# Shaping a minibinder against a DUF4845 domain-containing protein

The binder covers a mostly helical surface on its target, a DUF4845 domain-containing protein. Tryptophans lie at one end, charged residues and small alanines fill the middle, and a partly hydrophobic loop closes the other end.

Target sequence: MDGIPATRGERGGGRLGSLLLLALFAAGGYTGWAMLQPWLRFWHFRADAEATVRLAQVLGRDTLHQRLLKAAEEAGVLLDHPEEAIHLVYGNGHARVEASWSDAAEFPFGYEYWFDFHFDVEG

Starting binder, 89 residues long: LFFFFFFFSFMKKLKEEQDKQYDKLIEELKEFKKKLAEEGGGDDEEEEEEIFEEILEKFDNLQKESKAKQLLAMLFFFFFFFFFLPNNL

The two are predicted to dock like this:
């Protein structure tokens, strides 16, 4: 009979550890992505607002206001009271937009954390 | 350490180029609107409005392109950062 092949399986231990590390990276990545989402919505809306106030030199107040509302909708920002959330000051070919709202990061297991966002842009 | 400097430098350059292009389009719109007001005419008014709206569409397209470029850059740096994290140990 052949001698006992003493090559013990390193298999079970090493691969289980690697899977655990991979799972931890995936969970961390998912959590980071969840916290990133409200920030991306803020960044999108702020970027659109910055571009829109530059148009204050060629567009009227009502058109600027409608463009700001559309920008918020496209960015996915939920405004309960748009008139209170967006403050537009228009005069002499300048516009100043101040916006404040709350957004939530959705964590695993149904947890939510609410952030307050604010920006002030002038054109 | 070099990664953070390159990222900030690249993003700053991107914004500066975008601002330059925005300023050019806004100046064109201002000059065109000024010409419209000065002429006050019933001269090809329909054609002039078409040109004004065309320039506004260019501005909107530039804004969409700018957002896409910035988003792509952020995603690239997130993937790059995650690939280099295991290498640290």

Every structure and outcome described here comes from computation, and none from experiment.

At the start, the binder's first helix runs past target R54, Q57 and V58, while its second covers target W43, D48, A51, L55 and R67. Each variant is made from the best design so far, called the parent, and compared with it. Residues belong to the binder unless marked as the target's.

## 1. Position 56

What does L to E at position 56 do? Predicted binding is weaker. In the second helix, L56 rests against target L55, whereas the variant cannot be placed reliably. A charge probably suits this hydrophobic spot poorly.

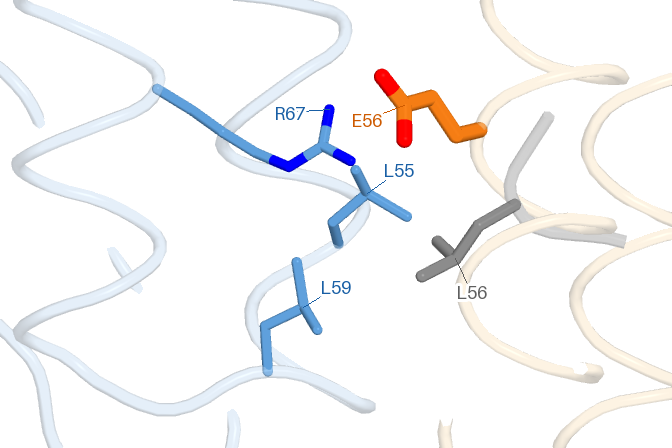
L to E at position 56, overlaid on the parent's pose, with the old side chain gray, the new one orange, and target L55, L59 and R67 blue. The close-ups each come from a single predicted structure, whose polar contacts are dashed; the text goes by what most predictions agree on, which may be fewer bonds.

## 2. Positions 19 and 52

How does D to E at position 19 fare with F to V at position 52? Predicted affinity is about the same, so the parent stays. Either acid at position 19 forms a salt bridge with target R54. F52 only grazes target V58, so valine has little contact to lose.

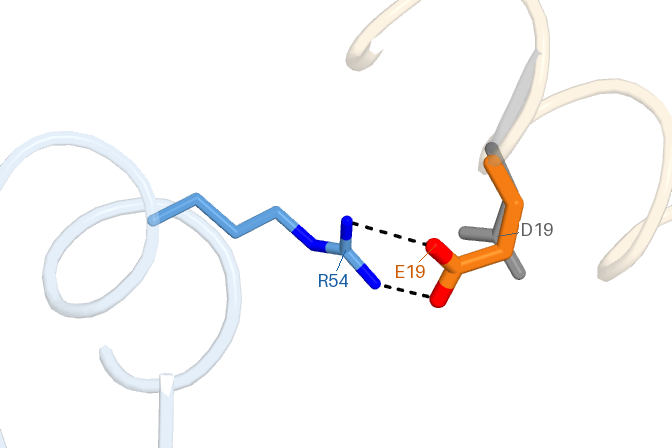
D to E at position 19, beside target R54.

## 3. Position 33

What follows from K to L at position 33? Predicted binding hardly changes, and lysine stays. Leucine trades a hydrogen bond to the backbone of target V58 for packing against that residue. New contacts along the first helix, including a salt bridge from K15 to target E50, may help compensate.

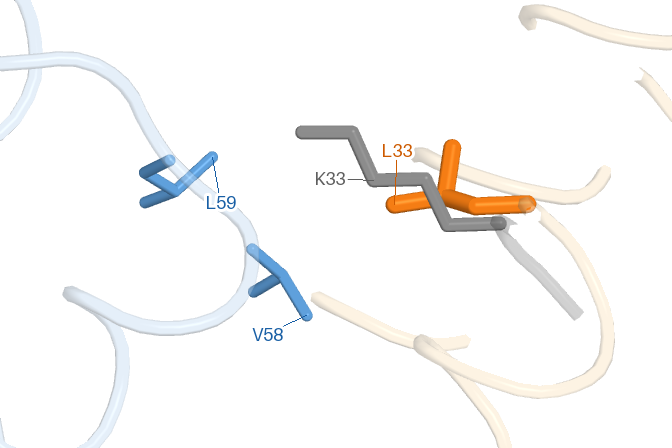
K to L at position 33, with target V58 and L59.

## 4. Position 33

And K to Y at position 33? This mutation is expected to reduce affinity. The parent's hydrogen bond to target V58 gives way to an uncertain pose. Since leucine is tolerated without that bond, the bulky ring is the likelier problem.

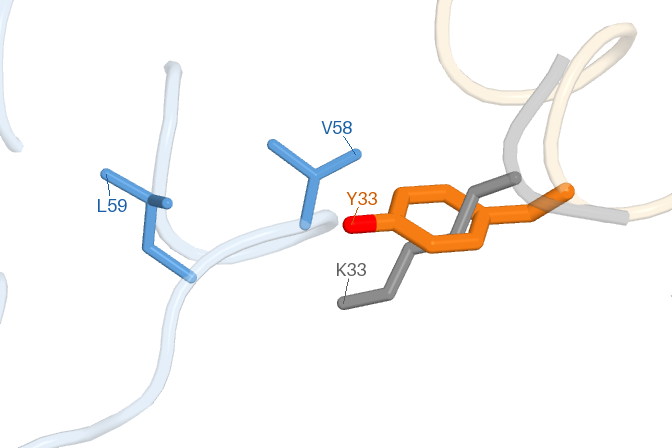
K to Y at position 33, with target V58 and L59.

## 5. Position 59

What comes of F to Y at position 59? Predicted affinity is higher, and this variant becomes the parent. The ring, on the second helix, still lies against target A51 and L55, and its new hydroxyl hydrogen-bonds to the backbone of target A51. That bond plausibly outweighs the loss of packing between K67 and target H44.

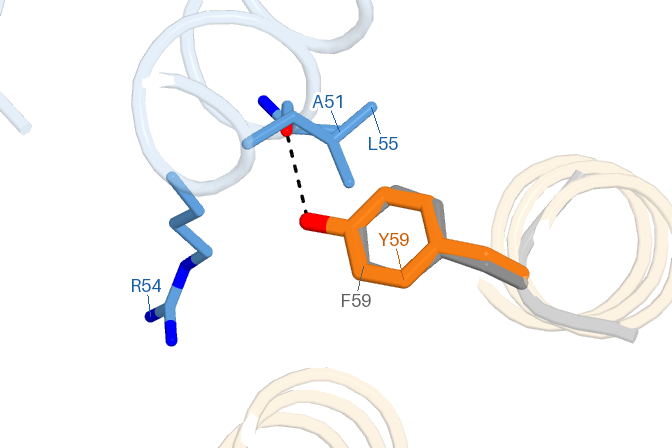
F to Y at position 59, with target A51, R54 and L55.

## 6. Positions 36 and 63

What if L to I at position 36 accompanies Q to N at position 63? Predicted binding is stronger, and both are carried forward. Position 36 has no lasting target contact either way. The shorter amide of N63 keeps the hydrogen bond to target D48 and the contact with target A51, but stops packing against the former.

Elsewhere, D19, I26 and K67 gain packing against target R54, Q57 and D48, respectively. The helices may settle more snugly, though neither mutation can be credited alone.

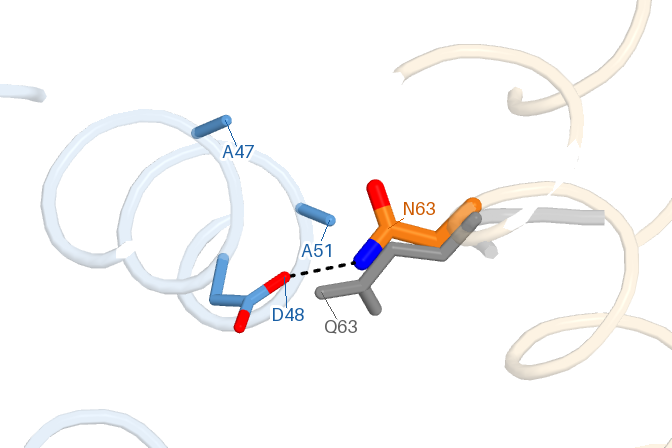
Q to N at position 63, with target A47, D48 and A51.

## 7. Positions 15, 26 and 59

How do K to Y at position 15, I to Y at position 26 and Y to V at position 59 combine? Predicted affinity is far lower. In the parent, K15 pairs with target E50, I26 touches target R54 and Q57, and Y59 sits on target A51 and L55. The variant has no dependable pose, so the lost charge, the added bulk at 26 and the missing ring at 59 all remain suspects.

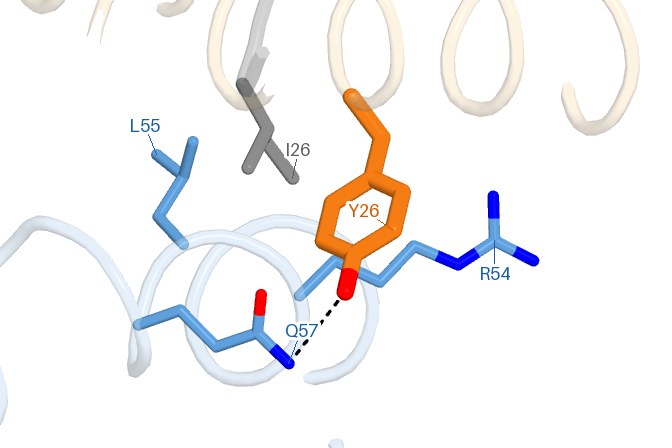
I to Y at position 26, with target R54, L55 and Q57.

## 8. Position 49

What does E to K at position 49 bring? Predicted binding is much the same, and the parent is kept. Neither side chain engages the target steadily, which probably explains why the second helix tolerates this charge reversal.

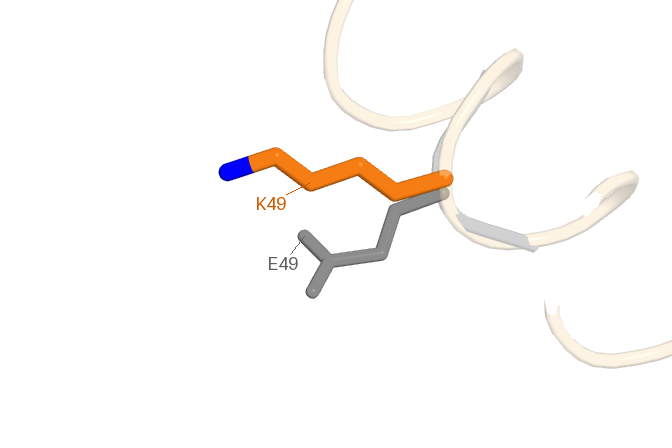
E to K at position 49, with no target residue near enough to draw.

## 9. Positions 22 and 29

What happens with Y to W at position 22 and L to W at position 29? Together they are expected to reduce affinity sharply. W22 still touches target A51 and R54, and W29 still touches target V58. However, I26 loses its packing against target R54, and K30 and K33 lose contacts with target V58. The large rings may push the first helix out of place.

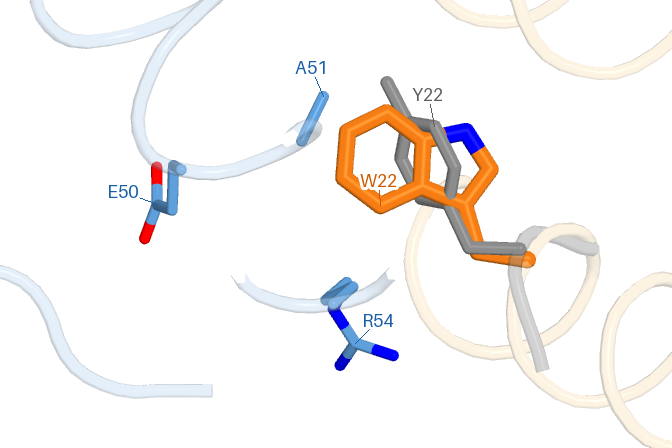
Y to W at position 22, with target E50, A51 and R54.

## 10. Positions 33 and 59

What about K to W at position 33 with Y to F at position 59? Predicted binding is weaker. The hydrogen bonds to the backbones of target V58 and A51 both vanish, though F59 still packs. W33 only brushes target V58, and K30 loses its contact there. Either mutation could contribute, judging by variants 4 and 5.

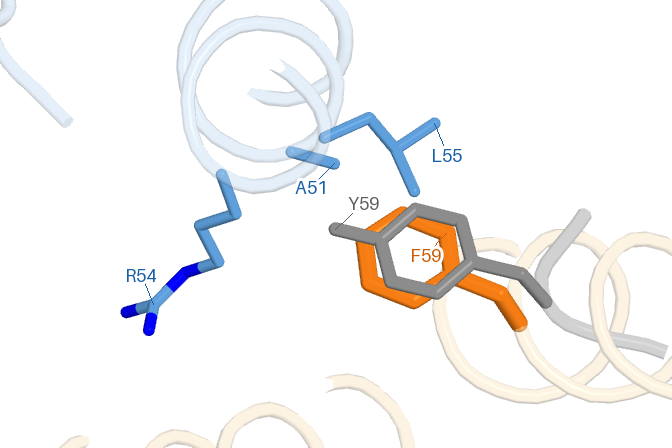
Y to F at position 59, with target A51, R54 and L55.

## 11. Positions 1, 26 and 82

Where do L to D at position 1, I to V at position 26 and F to L at position 82 lead? They are expected to enhance affinity greatly, and all three join the parent. Only position 26 touches the target steadily: valine keeps the packing against target R54 and drops that against target Q57. These contacts do not explain so large a gain, and no variant separates the three mutations.

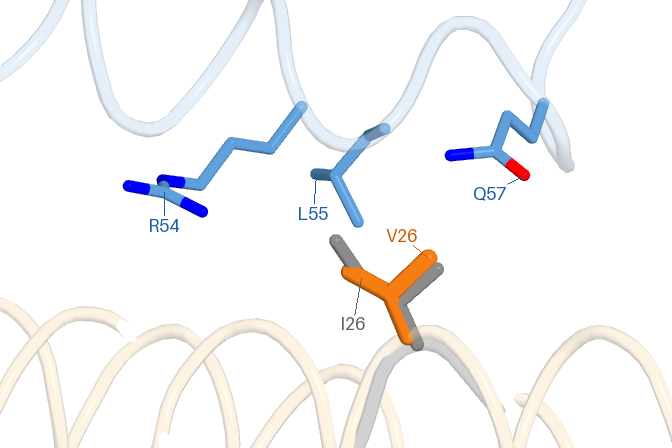
I to V at position 26, with target R54, L55 and Q57.

## 12. Position 88

How does N to H at position 88 turn out? Predicted affinity holds level, so asparagine remains. Neither residue makes a lasting target contact from this terminal loop.

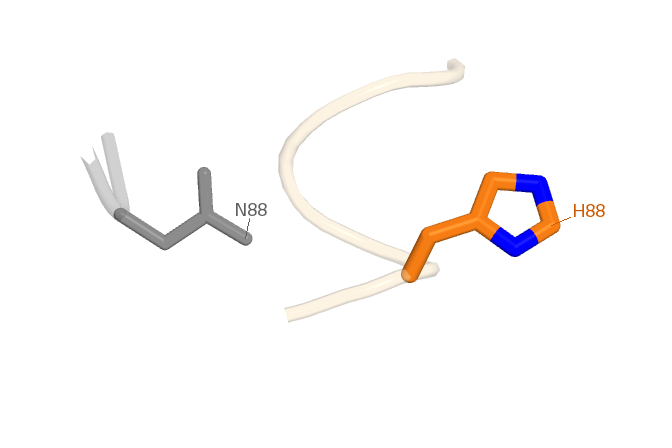
N to H at position 88, with the parent overlaid on the variant's pose.

## 13. Position 5

What is the effect of F to H at position 5? There is little change in predicted binding, and the parent stands. This early part of the first helix has no steady hold on the target with either ring.

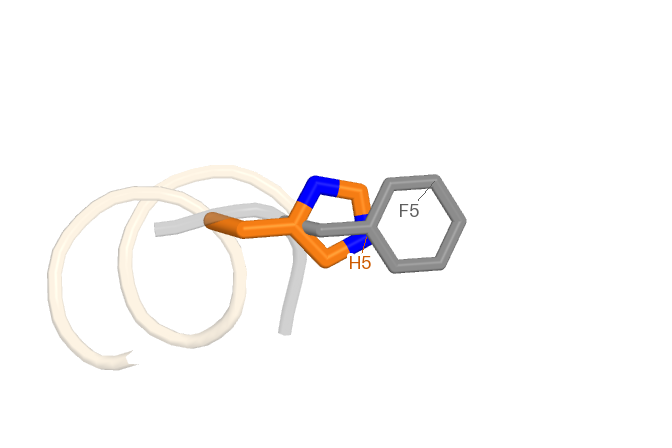
F to H at position 5, with no target residue in view.

## 14. Positions 23, 52 and 67

How do D to W at position 23, F to Y at position 52 and K to R at position 67 fare? Predicted affinity is lower. Y52 swaps packing against target L59 for a hydrogen bond to the backbone of target V58. The binder's R67 keeps the salt bridge to target D48 and adds a hydrogen bond to target H44.

Meanwhile, W23 replaces a salt bridge to target R54 with packing, and D19 stops packing against that arginine. The lost charge pair may outweigh the new bonds, but the effects cannot be separated.

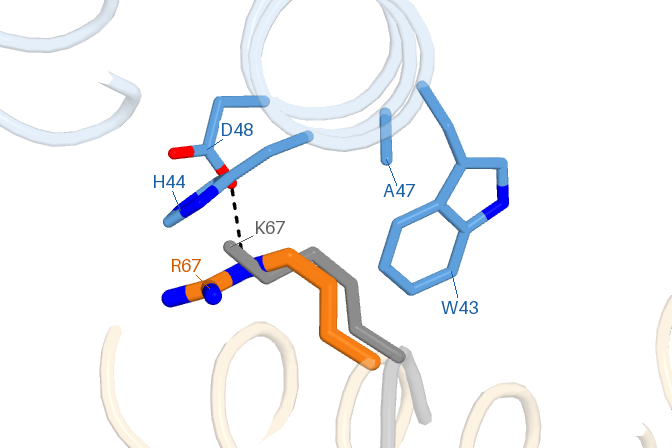
K to R at position 67, with target W43, H44, A47 and D48.

## 15. Position 87

What does N to H at position 87 do? It leaves predicted affinity roughly unchanged and is not kept. This loop position has no consistent target contact before or after.

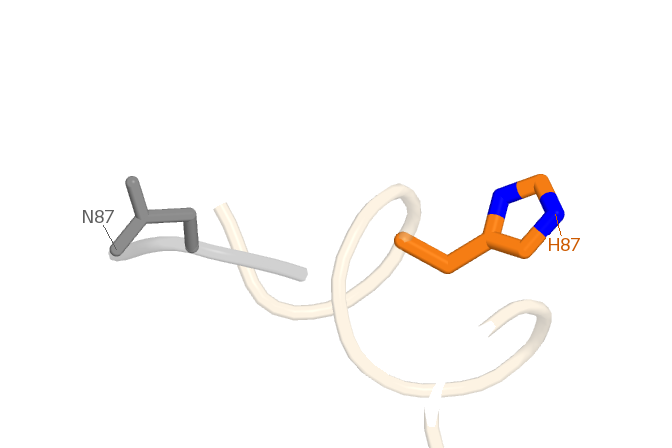
N to H at position 87, with the parent overlaid on the variant's pose.

## 16. Positions 22, 27 and 86

What follows from Y to A at position 22, E to A at position 27 and P to A at position 86? Predicted binding is similar, so the parent stays. Even alanine at 22 touches target R54, while the other two positions lack steady contacts either way. K30 loses packing against target Q57, perhaps offset by new packing from L56, Y59 and K67 on the second helix.

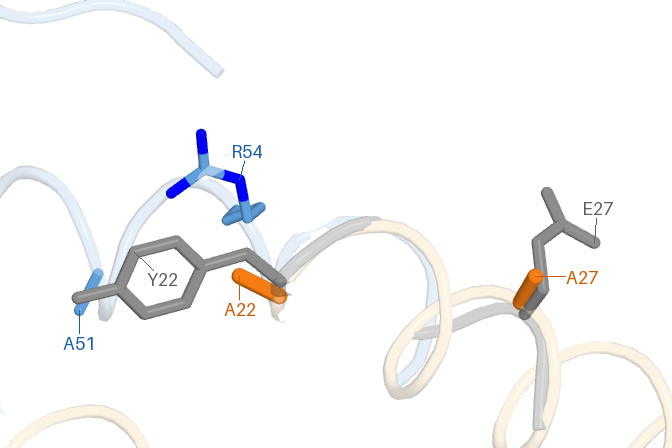
Y to A at position 22 and E to A at position 27, with target A51 and R54.

## What this target wants from a binder

The best design is variant 11, with far higher predicted affinity than the start. It carries D1, V26, I36, Y59, N63 and L82.

Final sequence: DFFFFFFFSFMKKLKEEQDKQYDKLVEELKEFKKKIAEEGGGDDEEEEEEIFEEILEKYDNLNKESKAKQLLAMLFFFFFFLFFLPNNL

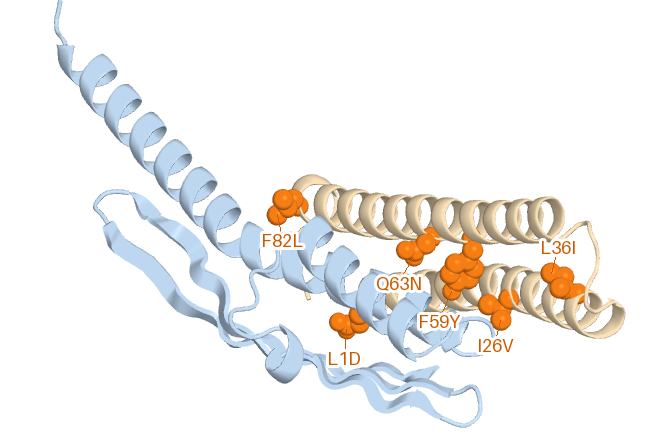
The final complex, with the target pale blue, the binder pale orange and the side chains that differ from the start as orange spheres.

On the second helix, the predictions most clearly favor tyrosine at 59, which packs against target A51 and L55 while hydrogen-bonding to the target's backbone. Hydrophobic F52 and L56 cover target L59 and L55, and acidic D60 pairs with target R67. An amide at 63 and a positive charge at 67 meet target D48, while Q70 and M74 lie against the tryptophan end of the site.

On the first helix, the favored design places acids at 19 and 23 and a compact hydrophobic residue at 26 around target R54, with K15 facing target E50. L29, K30 and K33 hold the target's loop at Q57 and V58, although leucine also serves at 33.

The predictions argue against an acid at 56 and an aromatic ring at 33. Less certainly, because the mutations come in groups, they disfavor tryptophans at 22, 23 and 29, tyrosine at 26 and valine at 59.